Scientist: The target is a cupredoxin domain-containing protein from unclassified Nonomuraea.
Target sequence: MINVTVNEFSFVIAKRDLAAGTYTFMIDNVGSAPHAMALEGPAVGTQQSDVVDGGKQTEWTVTLQAGTYEVWCPVGNHRAQGMETTLTVK
Starting antibody, heavy then light variable domain: VH: EVKLDETGGGLVQPGRPMKLSCVASGFTRNNYGINWVRQSPEKGLEWVAQIITADDETETYYSDSVKGRFTISRDDSKSSVYLQMNNLRAEDMGIYYCTSKYDEGEYWGQGTLVTVSA VL: DVVMTQTPLSLPVSLGDQASISCRSSQSVVDIDGYSWLHWYLQKPGQSPKLLIYKASNRASGVPDRFSGSGSGTDFTLKISRVEAEDLGVYFCSQALDAPPTFGGGTKLEIK

Predicted complex (target, then binder):
């Protein structure tokens, strides 16, 4: 279980040093715009959470293998506004 | 229940500062956002600024039209959010609302009028 | 920025009439899940805007079923089946998909 806070336009991921495994991200949208969390790694295609509205929360369970993942918000123009980060899984 | 009340509006000359307050109560969690939205006859409703508290950290965001002139801040001991408006221009006049999306609701204060006149 | 265009600007009605208000966005407001992030607000005289319809067609809590929203993509409609005195005021649409959020210019619903 990993807490992720999203807003306009950042991800705050509570635990970033991850081993390979299955994780549930608790996504808390404290902004006003809708957001989602998308992941893509070298060995896997794009996976993404449901869209979560401002003031609401959602859970997203994903299985991660070792690698470096691109993380971004796929909603609207949010990635272009800087809503992206990376996540390294060992 | 979330309640938002704005104060601090009034008449101000161009180039002068003004500070608006929003008393914000009823939030049951520490992670939430407060926005300022303004309304004028010429431009209608416009988003102005946002302050977000997440994990005891504060982030602030501004529209391009106010960047560098306005500062949004908060004081938790007074349950208040502030909008410091510097170098006010005629285009800044209007009714200013503080707003928030929280749980299943969208909340707006009653608004406070800012008049910019020489 | 996404431009929101409302028509008409003024809509005079008699009580009991049906009213229809149009909102068009300069680009799609549909998210990756297929929902349109188009909202409607009512601002009664002397009051702040209050959420009426969210995500194109969902009534906010306490909103009577005489209000209905429809549309998708870029073209949206708000309908009031039988206008009551409490429905008078200015209606705004807004998009909440792209930053910054933007609003239509408003439609004033008023008595003939």
What we say about contacts and outcomes here is a structure prediction model's reading of the interface; none of it was measured at the bench.

Scientist: Numbering each chain sequentially from its first residue, take H:Asp55Gly in CDR-H2. True or false: it would boost the binder's affinity for the target.

Colleague: False; predicted affinity stays level, so the starting design remains the best design so far. H:Asp55 only grazes the target's Thr5 and Val12, and glycine touches nothing lasting. A few contacts elsewhere drop out, including a hydrogen bond from H:Glu59 to the target's Ser10. Probably little changes because the aspartate was contributing little.

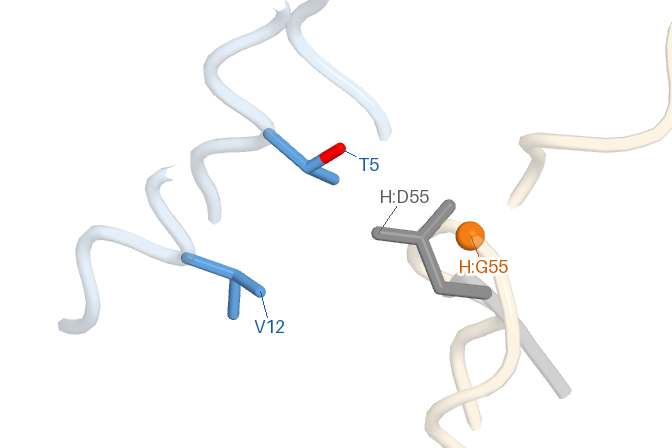
Close-up of H:Asp55Gly, with the old residue in gray, the new one in orange and the target's Thr5 and Val12 in blue. Dashes in these pictures mark polar contacts in a single prediction; the description keeps to bonds found in a majority of the models.

Scientist: Next is H:Asp103Ser, in CDR-H3. In what direction, if any, would it move binding to the target?

Colleague: No direction; it is predicted to stay put, and the mutation isn't kept. Residue 103 meets the target's Gly55 through a hydrogen bond between the two backbones, and serine keeps it. That may be why losing the negative charge matters so little. Nearby, H:Arg29 trades its hydrogen bond to the backbone of the target's Gly55 for a salt bridge with the target's Asp28.

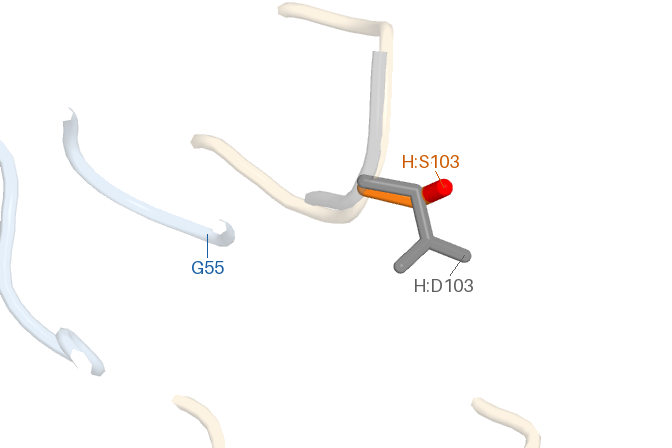
Close-up of H:Asp103Ser beside the target's Gly55.

Scientist: Would H:Asn31Thr, in CDR-H1, make the binder better?

Colleague: Probably not; it looks unchanged in the predictions, and asparagine stays. H:Asn31 rests against the target's Val30, whereas threonine rests against the target's Thr5. Both side chains are small and uncharged, so one modest contact seems to replace another.

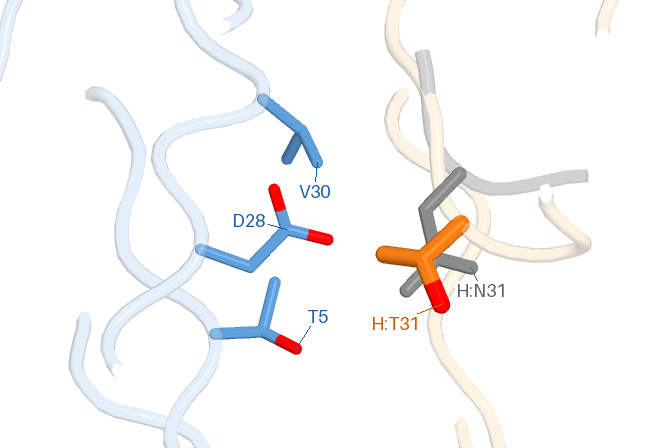
Close-up of H:Asn31Thr with the target's Thr5, Asp28 and Val30.

Scientist: This trial has two mutations: H:Glu59Asp in CDR-H2 and L:Trp37Tyr in the light-chain framework. Would the pair help or hurt the interaction with the target?

Colleague: Help, according to the prediction, and both are carried forward. H:Glu59 hydrogen-bonds to the target's Asn7 and Ser10; the shorter aspartate merely brushes the target's Val12. L:Trp37 packs against the target's Pro34, Val51 and Asp53. Tyrosine keeps the contact with Pro34 and adds a hydrogen bond to Asp53, which its polar hydroxyl makes possible. That may contribute to the gain, but the two mutations came together, so neither can be credited alone.

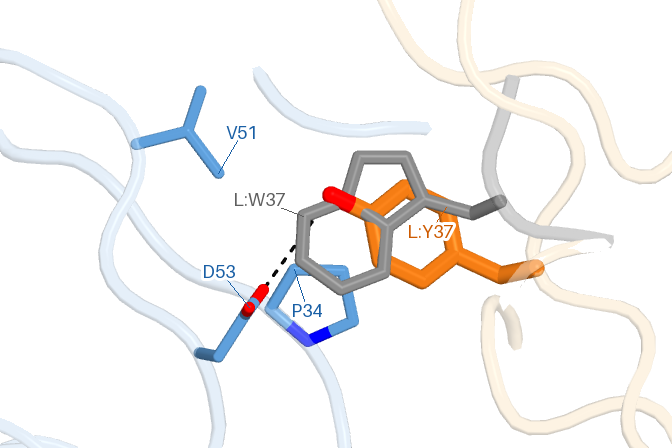
Close-up of L:Trp37Tyr with the target's Pro34, Val51 and Asp53.

Scientist: On that new best design, is the H:Gly33Trp variant, changed in CDR-H1, a poorer binder of the target than the best design so far?

Colleague: Yes, a poorer binder by prediction, so glycine stays. H:Gly33 lies lightly against the target's Val30. Tryptophan gains plenty locally: it packs on the target's Val30, Gly31 and Ser32 and hydrogen-bonds to the backbone of Gly31. Yet H:Arg29, H:Asn31 and H:Gln50 lose hydrogen bonds to the target's Gly55, Thr5 and Asn7. The likely reason is bulk: so large a side chain may disturb its neighbors.

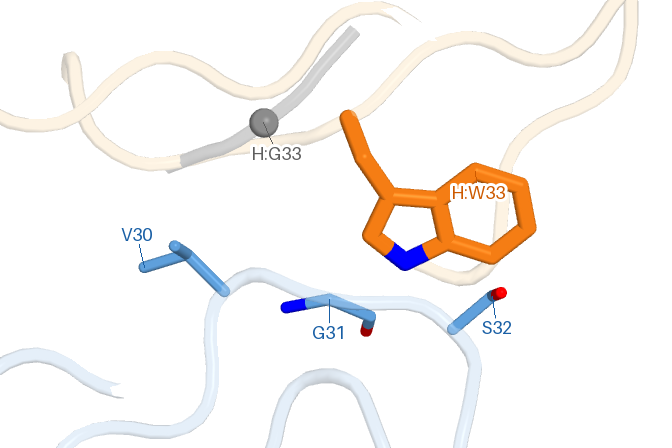
Close-up of H:Gly33Trp with the target's Val30, Gly31 and Ser32.

Scientist: Now L:Asp31Trp, in CDR-L1. True or false: compared with the best design so far, it changes binding to the target very little.

Colleague: False; predicted binding deteriorates, and by a large margin. The aspartate is retained. It packs on the target's Val75, while tryptophan spreads over Pro74, Val75 and Gly76. But next door, L:Ile32 loses its packing on the target's Val51 and Pro74. The bulky ring may be crowding out that smaller greasy contact.

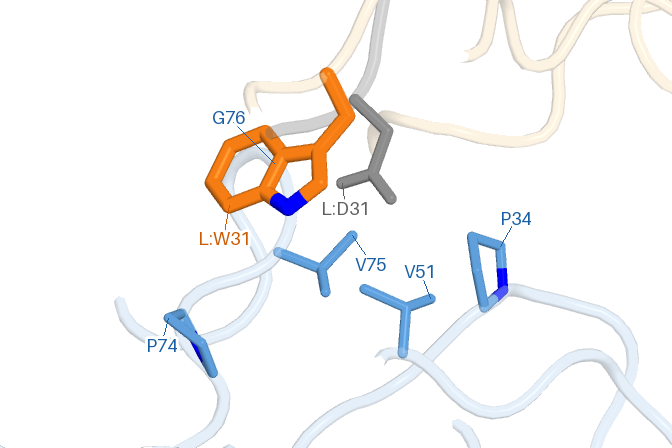
Close-up of L:Asp31Trp with the target's Pro34, Val51, Pro74, Val75 and Gly76.

Scientist: True or false: H:Ile52Phe, in CDR-H2, would boost the binder's affinity for the target.

Colleague: False; predicted affinity goes down, and isoleucine stays. Both side chains pack on the target's Asn7 and Val30, so the direct contacts look alike. The losses are around them: H:Arg29 and H:Gln50 each drop a hydrogen bond, and H:Tyr61 no longer packs on the target's Asn7. Perhaps the larger aromatic ring fits this spot less comfortably.

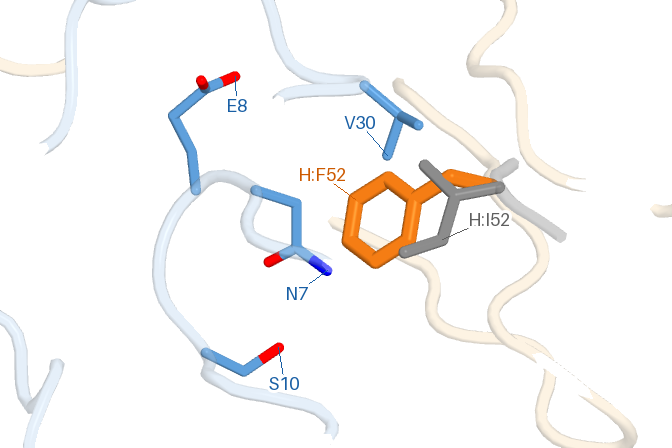
Close-up of H:Ile52Phe with the target's Asn7, Glu8, Ser10 and Val30.

Scientist: Another pair: H:Asp55Met in CDR-H2 and L:Ala96Glu in CDR-L3. In what direction, if any, would they move binding to the target?

Colleague: No direction; the model expects no real change, and neither is kept. H:Asp55 scarcely meets the target's Ala14, whereas methionine, longer and greasier, packs on Asn3, Val4, Thr5, Val12 and Ala14. L:Ala96 skims the target's Ser32, Ala33 and Pro34; glutamate packs on the first two. Against that, H:Arg29, H:Gln50 and L:Tyr37 lose hydrogen bonds to the target, which may offset the new packing. The separate effects can't be told apart.

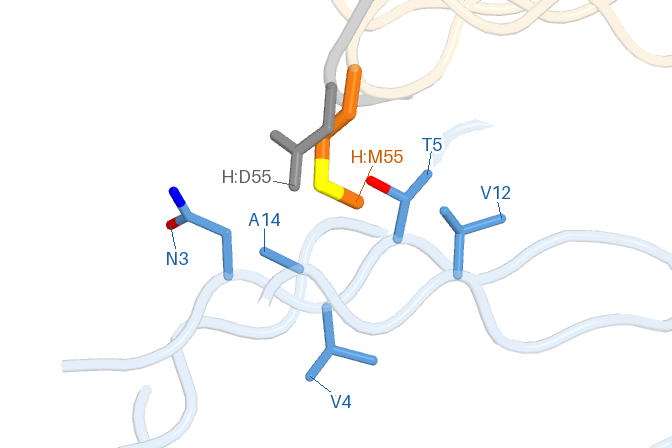
Close-up of H:Asp55Met with the target's Asn3, Val4, Thr5, Val12 and Ala14.

Scientist: Would H:Tyr32Leu in CDR-H1 together with L:Ala96Arg in CDR-L3 make the binder better?

Colleague: Probably not; it looks worse in the predictions, and both are dropped. Contacts at the mutated positions hardly move: residue H:32 still grazes the target's Val30, and L:96 still grazes Ser32, Ala33 and Pro34. Elsewhere, H:Lys101 loses its hydrogen bond to the backbone of the target's Ser32, and L:Tyr37 loses the one to Asp53. The contacts don't reveal which mutation is responsible.

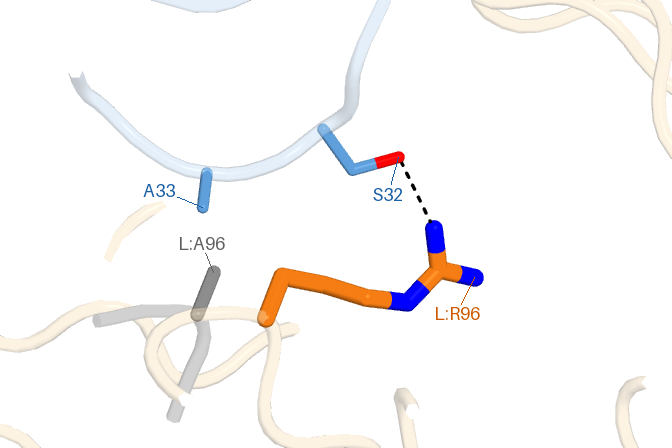
Close-up of L:Ala96Arg with the target's Ser32 and Ala33.

Scientist: Would H:Lys101Tyr, in CDR-H3, help or hurt the interaction with the target?

Colleague: Hurt, by prediction, so lysine stays. H:Lys101 packs on the target's Ser32 and Gly54 and hydrogen-bonds to the backbone of Ser32. Tyrosine keeps the packing but not the hydrogen bond, a plausible reason for the decline. The salt bridge between H:Glu104 and the target's Lys56 disappears too.

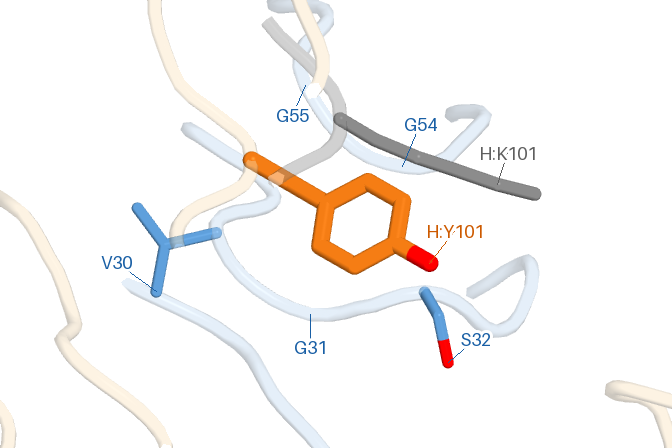
Close-up of H:Lys101Tyr with the target's Val30, Gly31, Ser32, Gly54 and Gly55.

Scientist: Back to the light-chain framework, with L:Tyr37Ser. Is this variant a poorer binder of the target than the best design so far?

Colleague: Yes, a poorer binder in the model's view, and tyrosine is kept. L:Tyr37 packs on the target's Pro34 and hydrogen-bonds to Asp53. Serine just touches Pro34 and loses the hydrogen bond. It is probably too small to replace the aromatic ring.

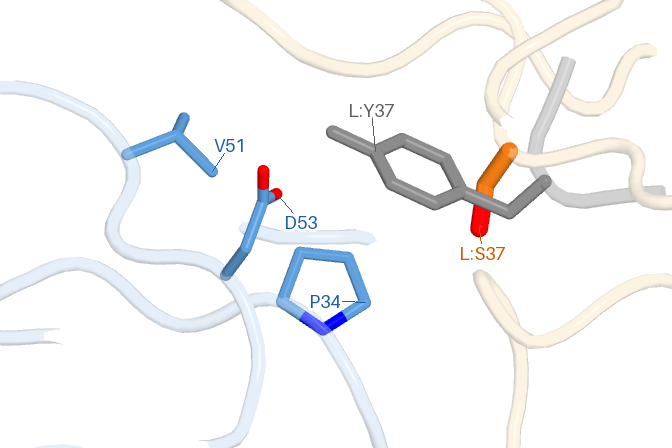
Close-up of L:Tyr37Ser with the target's Pro34, Val51 and Asp53.

Scientist: True or false: compared with the best design so far, H:Asp103Asn in CDR-H3 changes binding to the target very little.

Colleague: True, as far as the predictions go, and the aspartate stays. The backbone-to-backbone hydrogen bond with the target's Gly55 is there before and after. As with serine at this position, removing the charge leaves that link intact, which suggests that the side chain matters little.

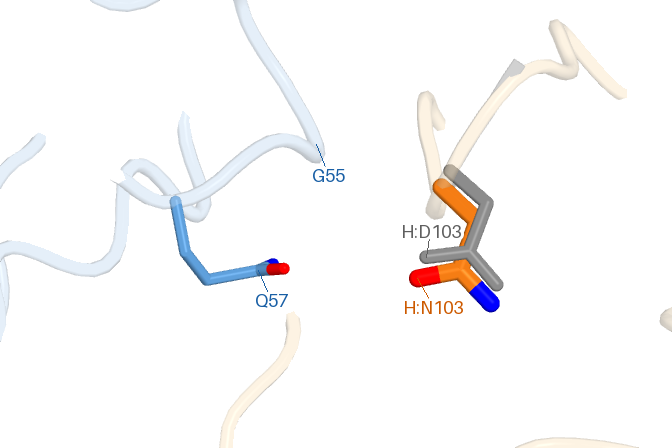
Close-up of H:Asp103Asn with the target's Gly55 and Gln57.

Scientist: True or false: L:Asp98Glu, in CDR-L3, would boost the binder's affinity for the target.

Colleague: True, predicted affinity goes up, and glutamate is carried forward. L:Asp98 packs on the target's Asn77. Glutamate packs on both Gly76 and Asn77 and hydrogen-bonds to the backbone of Asn77. It has the same negative charge on a slightly longer side chain, and that extra reach probably helps.

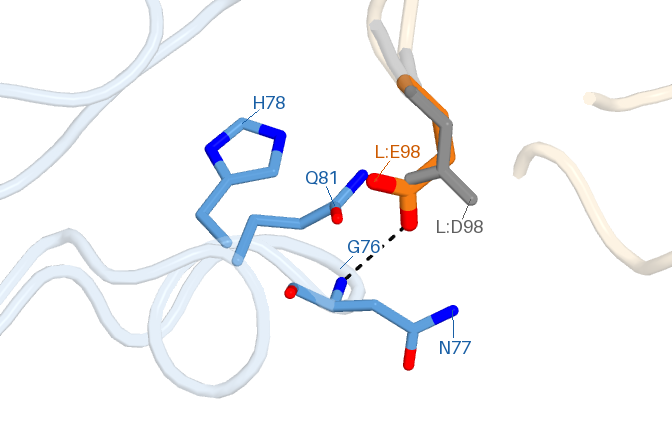
Close-up of L:Asp98Glu with the target's Gly76, Asn77, His78 and Gln81.

Scientist: With glutamate in place, take L:Pro101Arg, also in CDR-L3. In what direction, if any, would it move binding to the target?

Colleague: Downward, and far, by prediction; proline stays. Neither residue has a lasting contact with the target, yet the whole predicted pose shifts. H:Lys101 loses its hydrogen bond to the backbone of the target's Ser32, while H:Ile52 gains packing on Thr5 and Val12. Contacts at the mutated position don't explain the drop. Swapping a rigid proline for a long, charged arginine may disturb the loop itself.

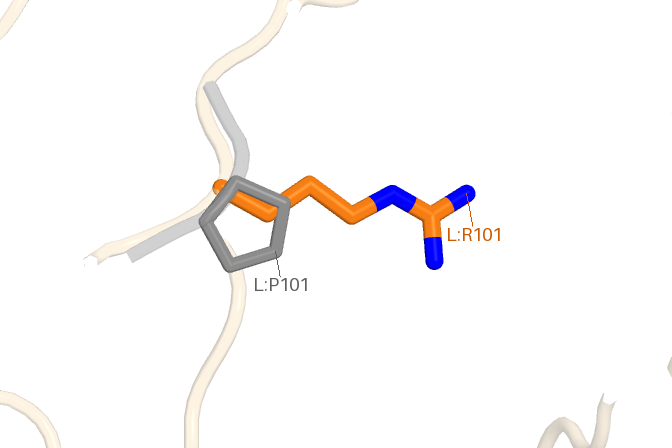
Close-up of L:Pro101Arg, with the old binder laid onto the new pose and no target residue close enough to be drawn.

Scientist: Would L:Ala99Gly, in CDR-L3, make the binder better?

Colleague: Probably, yes: the prediction improves, and glycine is carried forward. L:Ala99 packs on the target's Glu8 and Phe9, while glycine only skims Phe9 and Gln81. So the gain comes despite less direct contact. Elsewhere, H:Gly33 forms a backbone-to-backbone hydrogen bond with the target's Val30, and H:Tyr61 hydrogen-bonds to Ser10. Removing even a methyl group may ease the fit here, though that is only an inference.

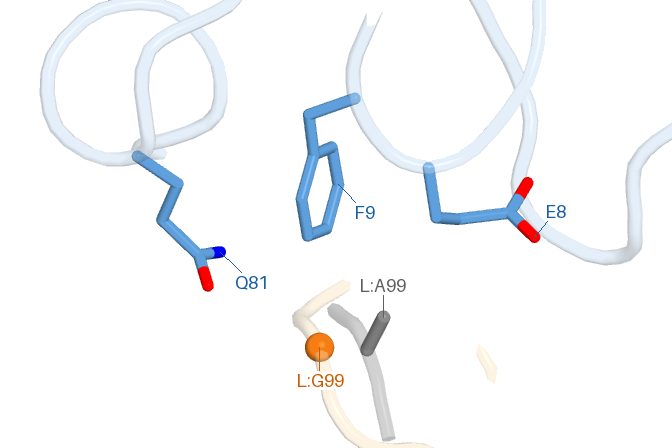
Close-up of L:Ala99Gly with the target's Glu8, Phe9 and Gln81.

Scientist: L:Pro101Arg comes up again, now beside glycine at L:99. Would it help or hurt the interaction with the target?

Colleague: Hurt, and badly, by prediction; proline stays. Arginine now brushes the target's Ser32, but H:Arg29, H:Asn31 and H:Gly33 lose hydrogen bonds to the target's Gly55, Thr5 and Val30. That light touch hardly accounts for so large a fall. The same inference about a disturbed loop still fits.

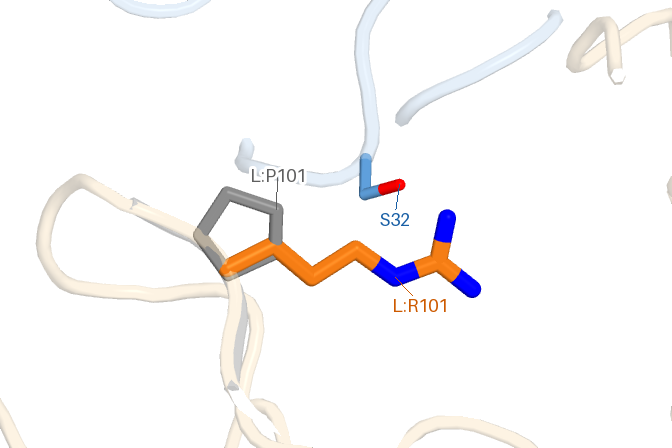
Close-up of L:Pro101Arg near the target's Ser32, with the old binder laid onto the new pose.

Scientist: So which design is the overall best?

Colleague: The one carrying H:Glu59Asp, L:Trp37Tyr, L:Asp98Glu and L:Ala99Gly. It is predicted to be far better than the start, with a confidently modelled interface.
Final design, heavy then light variable domain: VH: EVKLDETGGGLVQPGRPMKLSCVASGFTRNNYGINWVRQSPEKGLEWVAQIITADDETDTYYSDSVKGRFTISRDDSKSSVYLQMNNLRAEDMGIYYCTSKYDEGEYWGQGTLVTVSA VL: DVVMTQTPLSLPVSLGDQASISCRSSQSVVDIDGYSYLHWYLQKPGQSPKLLIYKASNRASGVPDRFSGSGSGTDFTLKISRVEAEDLGVYFCSQALEGPPTFGGGTKLEIK

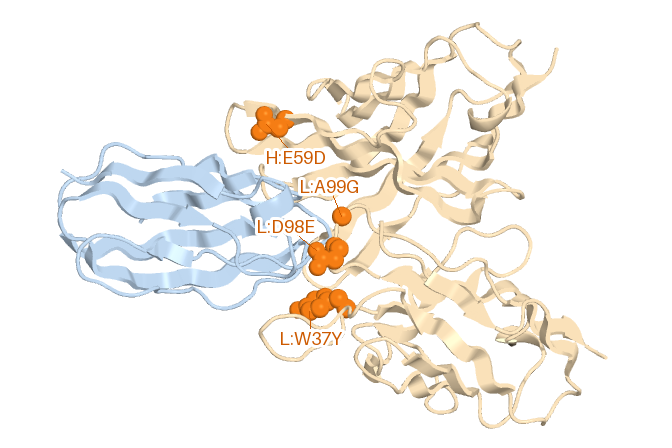
The whole final complex, with the target in pale blue, the binder in pale orange and the side chains that differ from the start as orange spheres.

Scientist: What does this target want from a binder?

Colleague: On the heavy chain, the predictions favor compact residues against the target's Val30: glycine at H:33 over tryptophan, and isoleucine at H:52 over phenylalanine. They favor lysine over tyrosine at H:101, where it can hydrogen-bond to the backbone of Ser32. At H:103 the backbone does the work, so aspartate, serine and asparagine all serve.

On the light chain, they favor tyrosine over serine at L:37, to meet the target's Pro34 and Asp53. Its edge over tryptophan is unproven, because that change came with H:Glu59Asp. Glutamate suits L:98, reaching the target's Gly76 and Asn77, and glycine suits L:99.

What to avoid is bulk at H:33 and L:31, and arginine in place of proline at L:101. Position H:55 has looked indifferent, although methionine was tried there only alongside another mutation. The broader lesson is that more contact at one residue doesn't ensure a better predicted binder: both tryptophans added contacts and still lost ground, while glycine at L:99 gave some up and gained.